# Side-chain preferences of an antibody Fv against a bacterial hydrogenase expression/formation protein

The antibody Fv covered a patch of a bacterial hydrogenase expression/formation protein where loops met helices and a strand. This surface presented both charged and nonpolar side chains.

Target sequence: MFPELVQQLITTHHYPLLGESDVSEFINKHPYSVLFFCNDAKLFPETLDVAVILPELMSAFNGRIVPAIISRDDDMKVQRNYGFTTWPSLVFFKEGGYLGTISKVRDWDEYLDEIQTLIMSKPTTPPIKIALSQN

Starting Fv: VH: EVQLVQSGAEVKKPGSSVKVSCKASGYTFTSDFIHWVRQAPGQGLEWIGEINFESGEINYNQKFKDRATLTVDKSTSTAYMELSSLRSEDTAVYYCARDDPYISFYPVLDIWGQGTLVTVSS VL: DIQMTQSPSSVSASVGDRVTITCKASQGIGILRAWYQQKPGKSPKLLIYAGGNLASGVPSRFSDSGSGTDFTLTISSLQPEDFATYFCQQTLFGPPTFGGGTKVEIK

Predicted complex (target, then binder):
Amino acid sequence: MFPELVQQLITTHHYPLLGESDVSEFINKHPYSVLFFCNDAKLFPETLDVAVILPELMSAFNGRIVPAIISRDDDMKVQRNYGFTTWPSLVFFKEGGYLGTISKVRDWDEYLDEIQTLIMSKPTTPPIKIALSQN
Amino acid sequence: EVQLVQSGAEVKKPGSSVKVSCKASGYTFTSDFIHWVRQAPGQGLEWIGEINFESGEINYNQKFKDRATLTVDKSTSTAYMELSSLRSEDTAVYYCARDDPYISFYPVLDIWGQGTLVTVSS
Amino acid sequence: DIQMTQSPSSVSASVGDRVTITCKASQGIGILRAWYQQKPGKSPKLLIYAGGNLASGVPSRFSDSGSGTDFTLTISSLQPEDFATYFCQQTLFGPPTFGGGTKVEIK
């Protein structure tokens, strides 16, 4: 169950809630997208700060980045593909390719600068954190 | 061949409204932004607004927000711009233009309609 | 809103001349800019976007240079089909805004 501020992204802002099986279709359907990984807001209280600012960030980029929220059940499964271990995290994509991750919270100007830098870059391979590819 | 085909020229009286259409030909609008830009005789380009064809989200130039209405019809791949309370200074050529996010994240107008002359005279 | 100041308002030139057109933005826009060509009675046509990308079918005699607030469209060797009006545009956030235009005329 998400905190109220995260739940409002789904109910008020109509952000899709994605499980592991939904991610590939979503990131390939949109030219630019971002996945929000919340984890447990009791353990990672900065999740609430990101939940508040995310709609404003999307508006600042004129709706050209399509956001979605990763389900609590699949958070750990999906995060392994992108090699981050901190929450909250925003993971950005261009045409299905990984651009980069912004973890924890930024000041407004930092968000704009960092997101703009990611948007201007070419897709790259995510960092490998836990790679058990032979399993 | 990808084209944007606009409705024909119109002559209007002050105080009336005009609705200009913009239809994709050889292409079906999907997630494109459709922009509307006008050009008064001998003048530069003035942005009116944009609409996302898929979501219907709109941004207006504040100058026009009380008089302009942007809409889309997904079934016909057609965008519309309606301008109300017309005045003589609204006499201009009105263009629609495509903004494809796959080409550029930032608004770049790669395909323009042929333009629609709207003349407002008493 | 970001204001775009374009100069000159017109230029007379001969075929083969190098022509430069400048734009200045009221704040830094970097490569977030575009150039359009408009011939009389025609709609604008995209020439260059994002600081150097030529639109499809645009000849290599067209180029863009500059940074920050100041940037330039160059036509390296003017051809008869290049006599037109040219507009710059900023593509940063907020309403897109255009320069006032530069008419390139035959001398």

All structures and binding effects described here were computed, and none was measured in the laboratory. Numbering is sequential along each chain. Binder residues are marked VH or VL, and all others belong to the target. At each step, a script made several replacements in the parent sequence, the best design up to that point.

## CDR-H3 and its neighbours

The first step replaced F with Y at VH position 33 and Y with N at VH position 106. VH F33 had rested against target R64, while VH Y106 had only grazed R64, Q116 and M120. With these replacements, the modelled complex seemed far more loosely bound, and the parent was kept. The variant could not be placed reliably, so no contacts explained the loss.

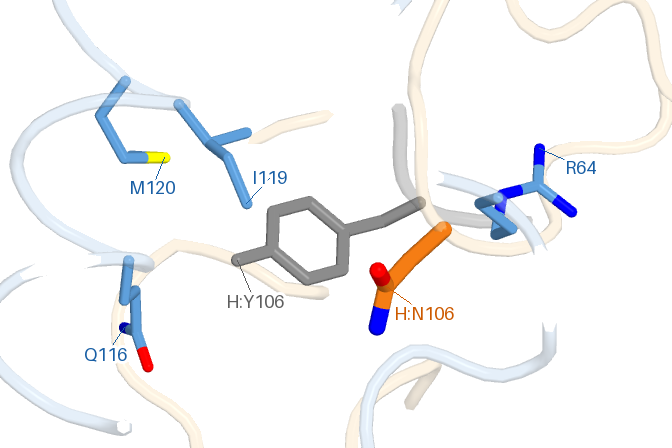
Y to N at VH position 106 is overlaid on the parent pose near R64, Q116 and M120, with the old side chain gray, the new one orange and target residues blue. In every panel, a dashed line is a polar contact in that particular model; the description keeps to bonds found in a majority of the models.

The second step made three VH replacements: P to Y at position 101, Y to K at 102 and Y to W at 106. VH P101 and Y102 had both touched target P31, the tyrosine also meeting E95 and hydrogen-bonding to the K29 backbone. As I read the prediction, this was a large loss for binding. No dependable pose emerged, perhaps because the larger rings crowded the loop.

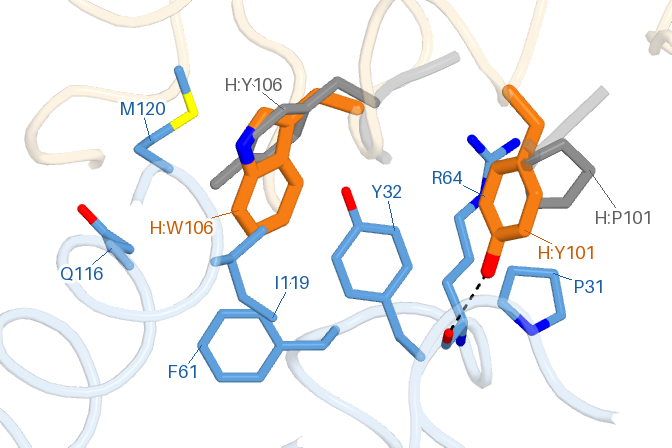
Y to W at VH position 106 and P to Y at 101 are shown with target P31, R64 and M120.

The third step changed F to D at VH position 105 and F to M at VL position 93. VH F105 had nestled among target Y32, F61, R64, I65 and I119, and VL F93 had leaned on F61. Predicted recognition was much poorer than in the parent, and the binding geometry was unresolved. Burying a carboxylate in such a largely nonpolar pocket was plausibly costly.

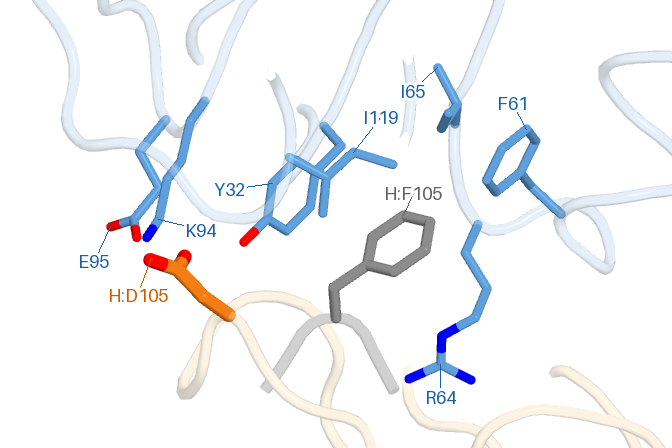
F to D at VH position 105 is overlaid on the parent pose among target Y32, F61, I65 and I119.

The fourth step combined D to Q at VH position 99, Y to F at VH 106 and F to S at VL 93, the neighbour of target F61. VH D99 had formed a salt bridge with R64. The calculation suggested poorer binding. VH Q99 hydrogen-bonded to R64, VH F106 lay against I119 and M120, and VH N59 reached N62, but VL S93 made no lasting contact. Losing the ring against F61 may have outweighed these additions.

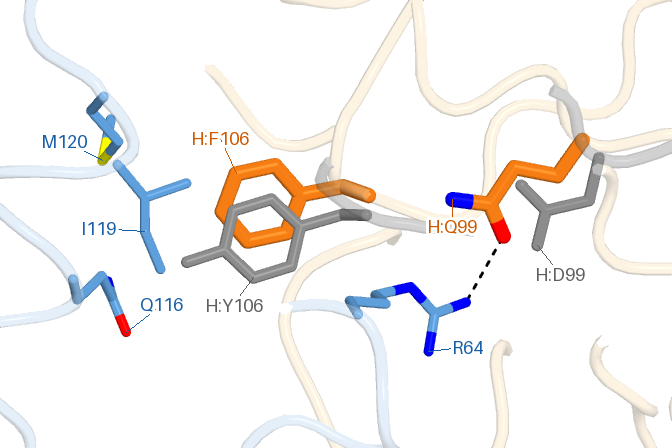
Y to F at VH position 106 and D to Q at 99 are shown with target R64, I119 and M120.

The fifth step introduced S to T at VH position 104, Y to R at VH 106 and L to Y at VL 32. VH S104 had made a backbone hydrogen bond to target R64, and VL L32 had brushed Q116. The modelled complex seemed far more loosely bound. Without a trustworthy pose, the cause remained open.

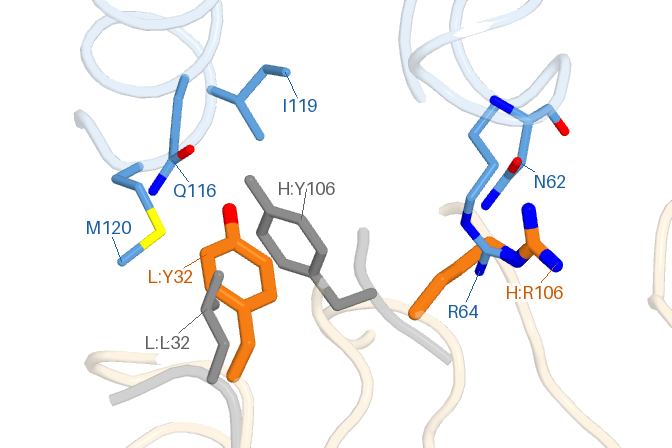
L to Y at VL position 32 and Y to R at VH 106 are overlaid on the parent pose near target R64, Q116 and M120.

The sixth step joined Y to R at VH position 106 with I to V at VL 31 and G to L at VL 94. VL I31 had touched target M120, whereas VL G94 had no consistent partner. I read the prediction as a large loss for binding, and the starting Fv remained the parent. The pose was again uncertain. The arginine common to both steps may have been repelled by target R64.

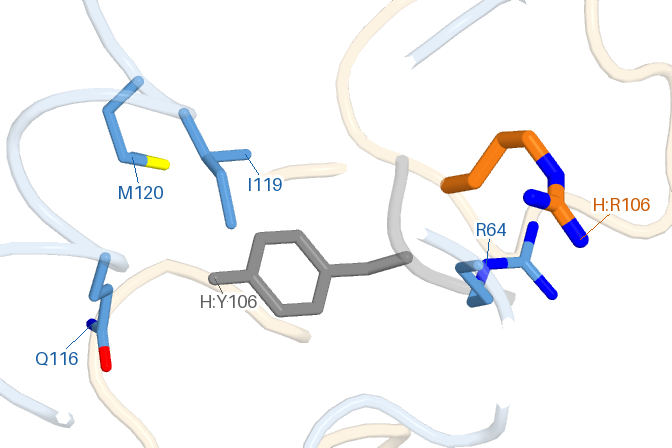
Y to R at VH position 106 is overlaid on the parent pose beside target R64, Q116 and M120.

## Around the target loop from N62 to I65

The seventh step changed E to I at VH position 57, D to N at VH 99 and G to Q at VL 94. Of the old residues, only VH D99 had steadily engaged the target, through its salt bridge with R64. Predicted recognition improved, and this variant became the parent sequence. VH N99 hydrogen-bonded to R64, VH I57 skimmed N62 and G63, VL Q94 grazed N62, and VH S31 met P31. The salt bridge from VH 99 thus appeared dispensable, possibly offset by wider coverage of the loop.

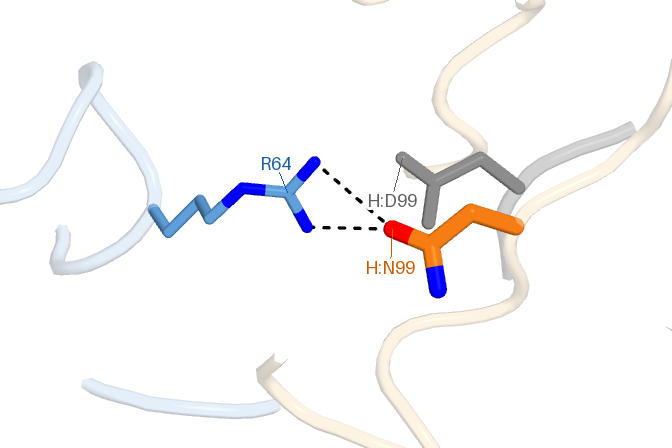
D to N at VH position 99 is shown beside target R64.

The eighth step changed F to N at VH position 33, which had lain against target R64, and Q to N at VL 94, beside N62. The calculation suggested poorer binding. VL N94 fitted more closely against N62 and VH E54 reached K29, but VH N33 had no stable contact, and the hydrogen bonds from VH N99 and F105 to R64 disappeared. The ring at VH 33 may have helped to position that arginine.

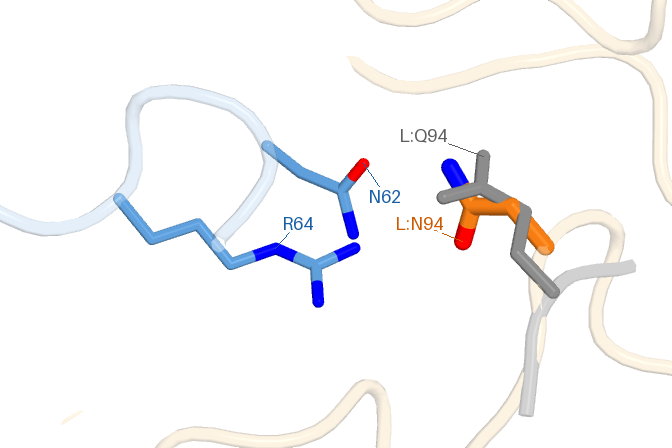
Q to N at VL position 94 is shown with target N62 and R64.

The ninth step changed F to Y at VH position 33 and F to P at VH 105. Both rings had contacted target R64, to which VH F105 also made a backbone hydrogen bond. The modelled complex seemed much more loosely bound and had no reliable arrangement. Proline lacks both an aromatic ring and an amide hydrogen, so it probably suited the pocket poorly.

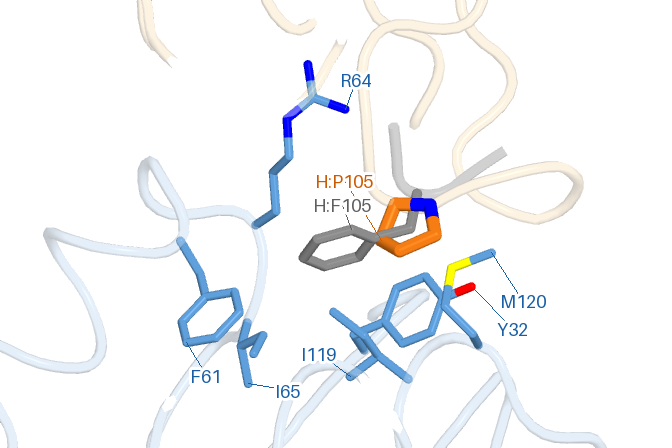
F to P at VH position 105 is shown among target Y32, F61, R64 and I65.

## The target surface at P31 and E95

The tenth step combined P to I at VH position 101, Y to R at VH 102 and I to Y at VL 31. The old VH residues had touched target P31, VH Y102 also meeting E95, while VL I31 lay on M120. To my reading, this was a predicted gain for binding, and all three replacements were carried forward. VH I101 spanned P31 and R64, and VH R102 added a salt bridge with E95. VL Y31 still touched M120, although VL L32 no longer did. Charge pairing and the added contact with R64 were plausible contributors.

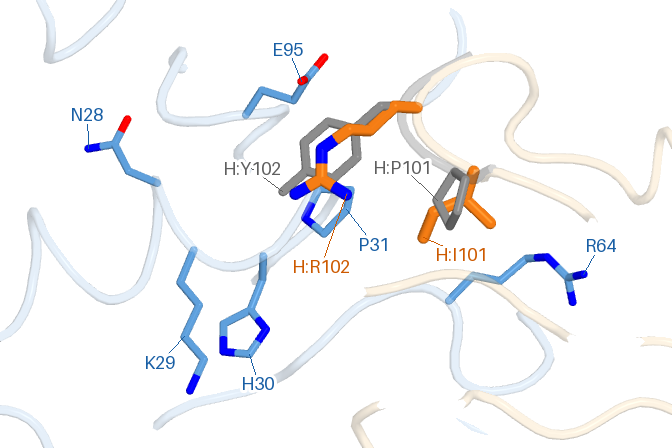
Y to R at VH position 102 and P to I at 101 are shown with target P31, R64 and E95.

The eleventh step altered VH alone: F to Y at position 33, E to R at 50 and R to I at 102. VH F33 had flanked target R64, while VH E50 and R102 had formed salt bridges with R64 and E95, respectively. Predicted recognition was far poorer than in the parent. No pose was secure, but removing both charge pairs and placing a positive charge near R64 probably contributed.

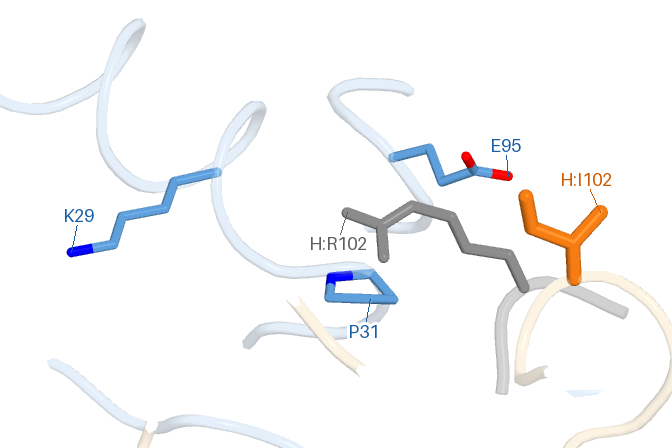
R to I at VH position 102 is overlaid on the parent pose near target K29, P31 and E95.

## CDR-H2 and the interface rim

The twelfth step changed F to I at VH position 33, E to D at VH 54 and L to F at VL 92. VH F33 had contacted target R64, VH E54 had no regular partner, and VL L92 had brushed Q116. The calculation suggested poorer binding. VH I33 still met R64, and contacts at the other two positions were unchanged. Elsewhere, CDR-H2 exchanged contacts around N62 and G63, and VH R102 lost its salt bridge, so the cost may have been indirect.

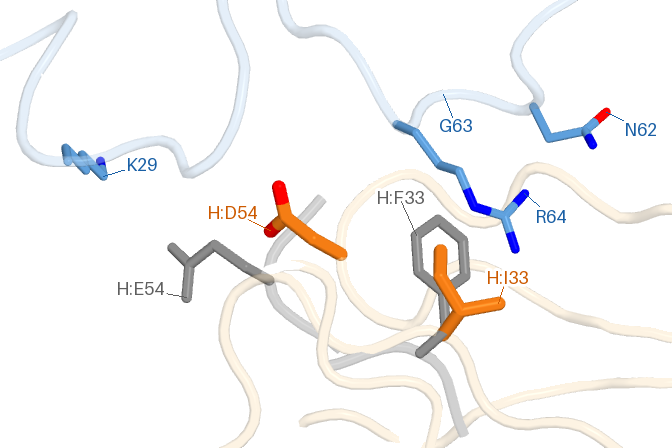
F to I at VH position 33 and E to D at 54 are shown with target K29, N62, G63 and R64.

The thirteenth step changed I to Y at VH position 57, which had touched target G63, and Y back to I at VL 31, which had touched M120. The modelled complex seemed more tightly bound, and the variant became the parent sequence. VH Y57 covered both N62 and G63, VH E54 formed a salt bridge with K29, and VL Q94 settled against N62. These gains apparently outweighed the loss of contact at VL 31.

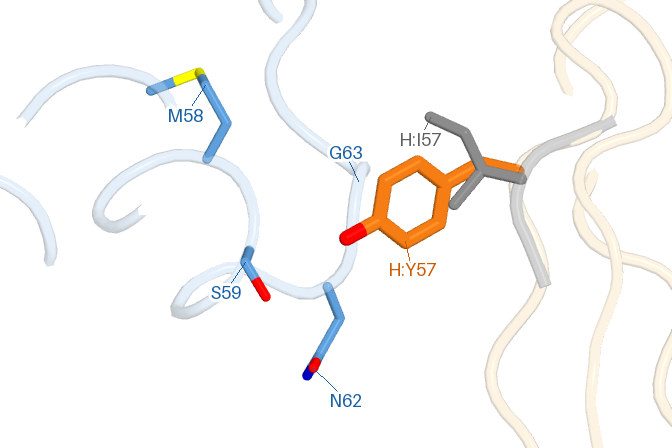
I to Y at VH position 57 is shown with target M58, S59, N62 and G63.

## CDR-H3 between P31 and the nonpolar pocket

The fourteenth step changed F to A at VH position 33, beside target R64, and F to W at VH 105, in the pocket lined by Y32 and F61. I took the prediction as a large loss for binding. The Fv could not be positioned with confidence; alanine may have been too small to support R64, or tryptophan too large for the pocket.

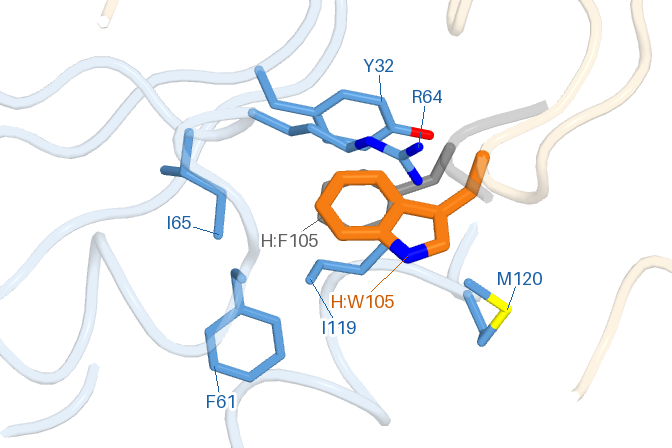
F to W at VH position 105 is shown among target Y32, F61, I65 and I119.

The fifteenth step changed R to Y at VH position 102, the partner of target P31 and E95, and Q to L at VL 94, against N62. Predicted recognition was poorer than in the parent. Both new residues kept those neighbours, but the salt bridge with E95 was gone, a likely part of the cost. VH I101 also shifted from R64 to Y32, and VH Y106 left M120.

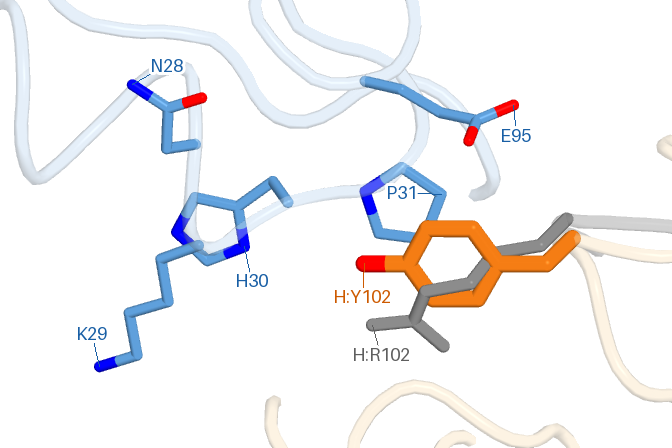
R to Y at VH position 102 is shown with target K29, P31 and E95.

The sixteenth step changed F to Y at VH position 33, I to P at VH 101 and F to L at VH 105. Each old side chain had bordered target R64. The calculation suggested much poorer binding and gave no reliable pose. Leucine may have underfilled the pocket, although every variant with VH Y33 had fared badly.

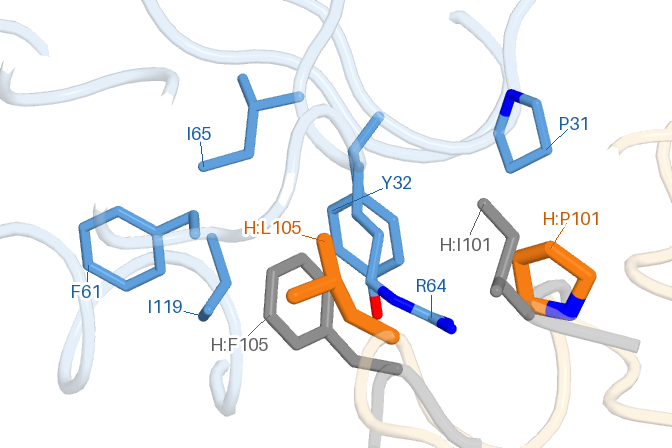
F to L at VH position 105 and I to P at 101 are shown with target P31, Y32, F61 and R64.

## The interface as a whole

The variant from the thirteenth step ranked highest, with a confidently modelled interface and far better predicted binding than the starting Fv. It differed from that sequence by VH Y57, N99, I101 and R102, and by VL Q94.

Final Fv: VH: EVQLVQSGAEVKKPGSSVKVSCKASGYTFTSDFIHWVRQAPGQGLEWIGEINFESGYINYNQKFKDRATLTVDKSTSTAYMELSSLRSEDTAVYYCARNDIRISFYPVLDIWGQGTLVTVSS VL: DIQMTQSPSSVSASVGDRVTITCKASQGIGILRAWYQQKPGKSPKLLIYAGGNLASGVPSRFSDSGSGTDFTLTISSLQPEDFATYFCQQTLFQPPTFGGGTKVEIK

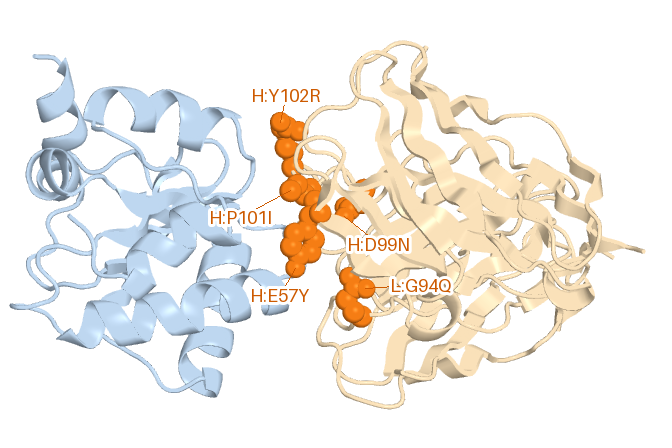
The final complex is shown with the target pale blue, the binder pale orange and side chains that differ from the start as orange spheres.

Because no replacement was tested alone, each preference remained an inference. The predictions favored surrounding target R64 with a phenyl ring at VH 33, a carboxylate at VH 50, a hydrogen-bonding amide at VH 99 and an aliphatic side chain at VH 101, while VH F105 filled the adjacent nonpolar pocket. Further out, they favored complementary charges, with VH R102 facing E95 and VH E54 facing K29. They also favored an aromatic ring at VH 57 and glutamine at VL 94 against N62, and tyrosine at VH 106 near M120.

The predictions argued against putting a positive charge near R64 or giving up the charge pair with E95. Above all, they argued against disturbing VH F33, F105 and Y106, since every variant that replaced one of these ranked below its parent, even when the new residue was also aromatic.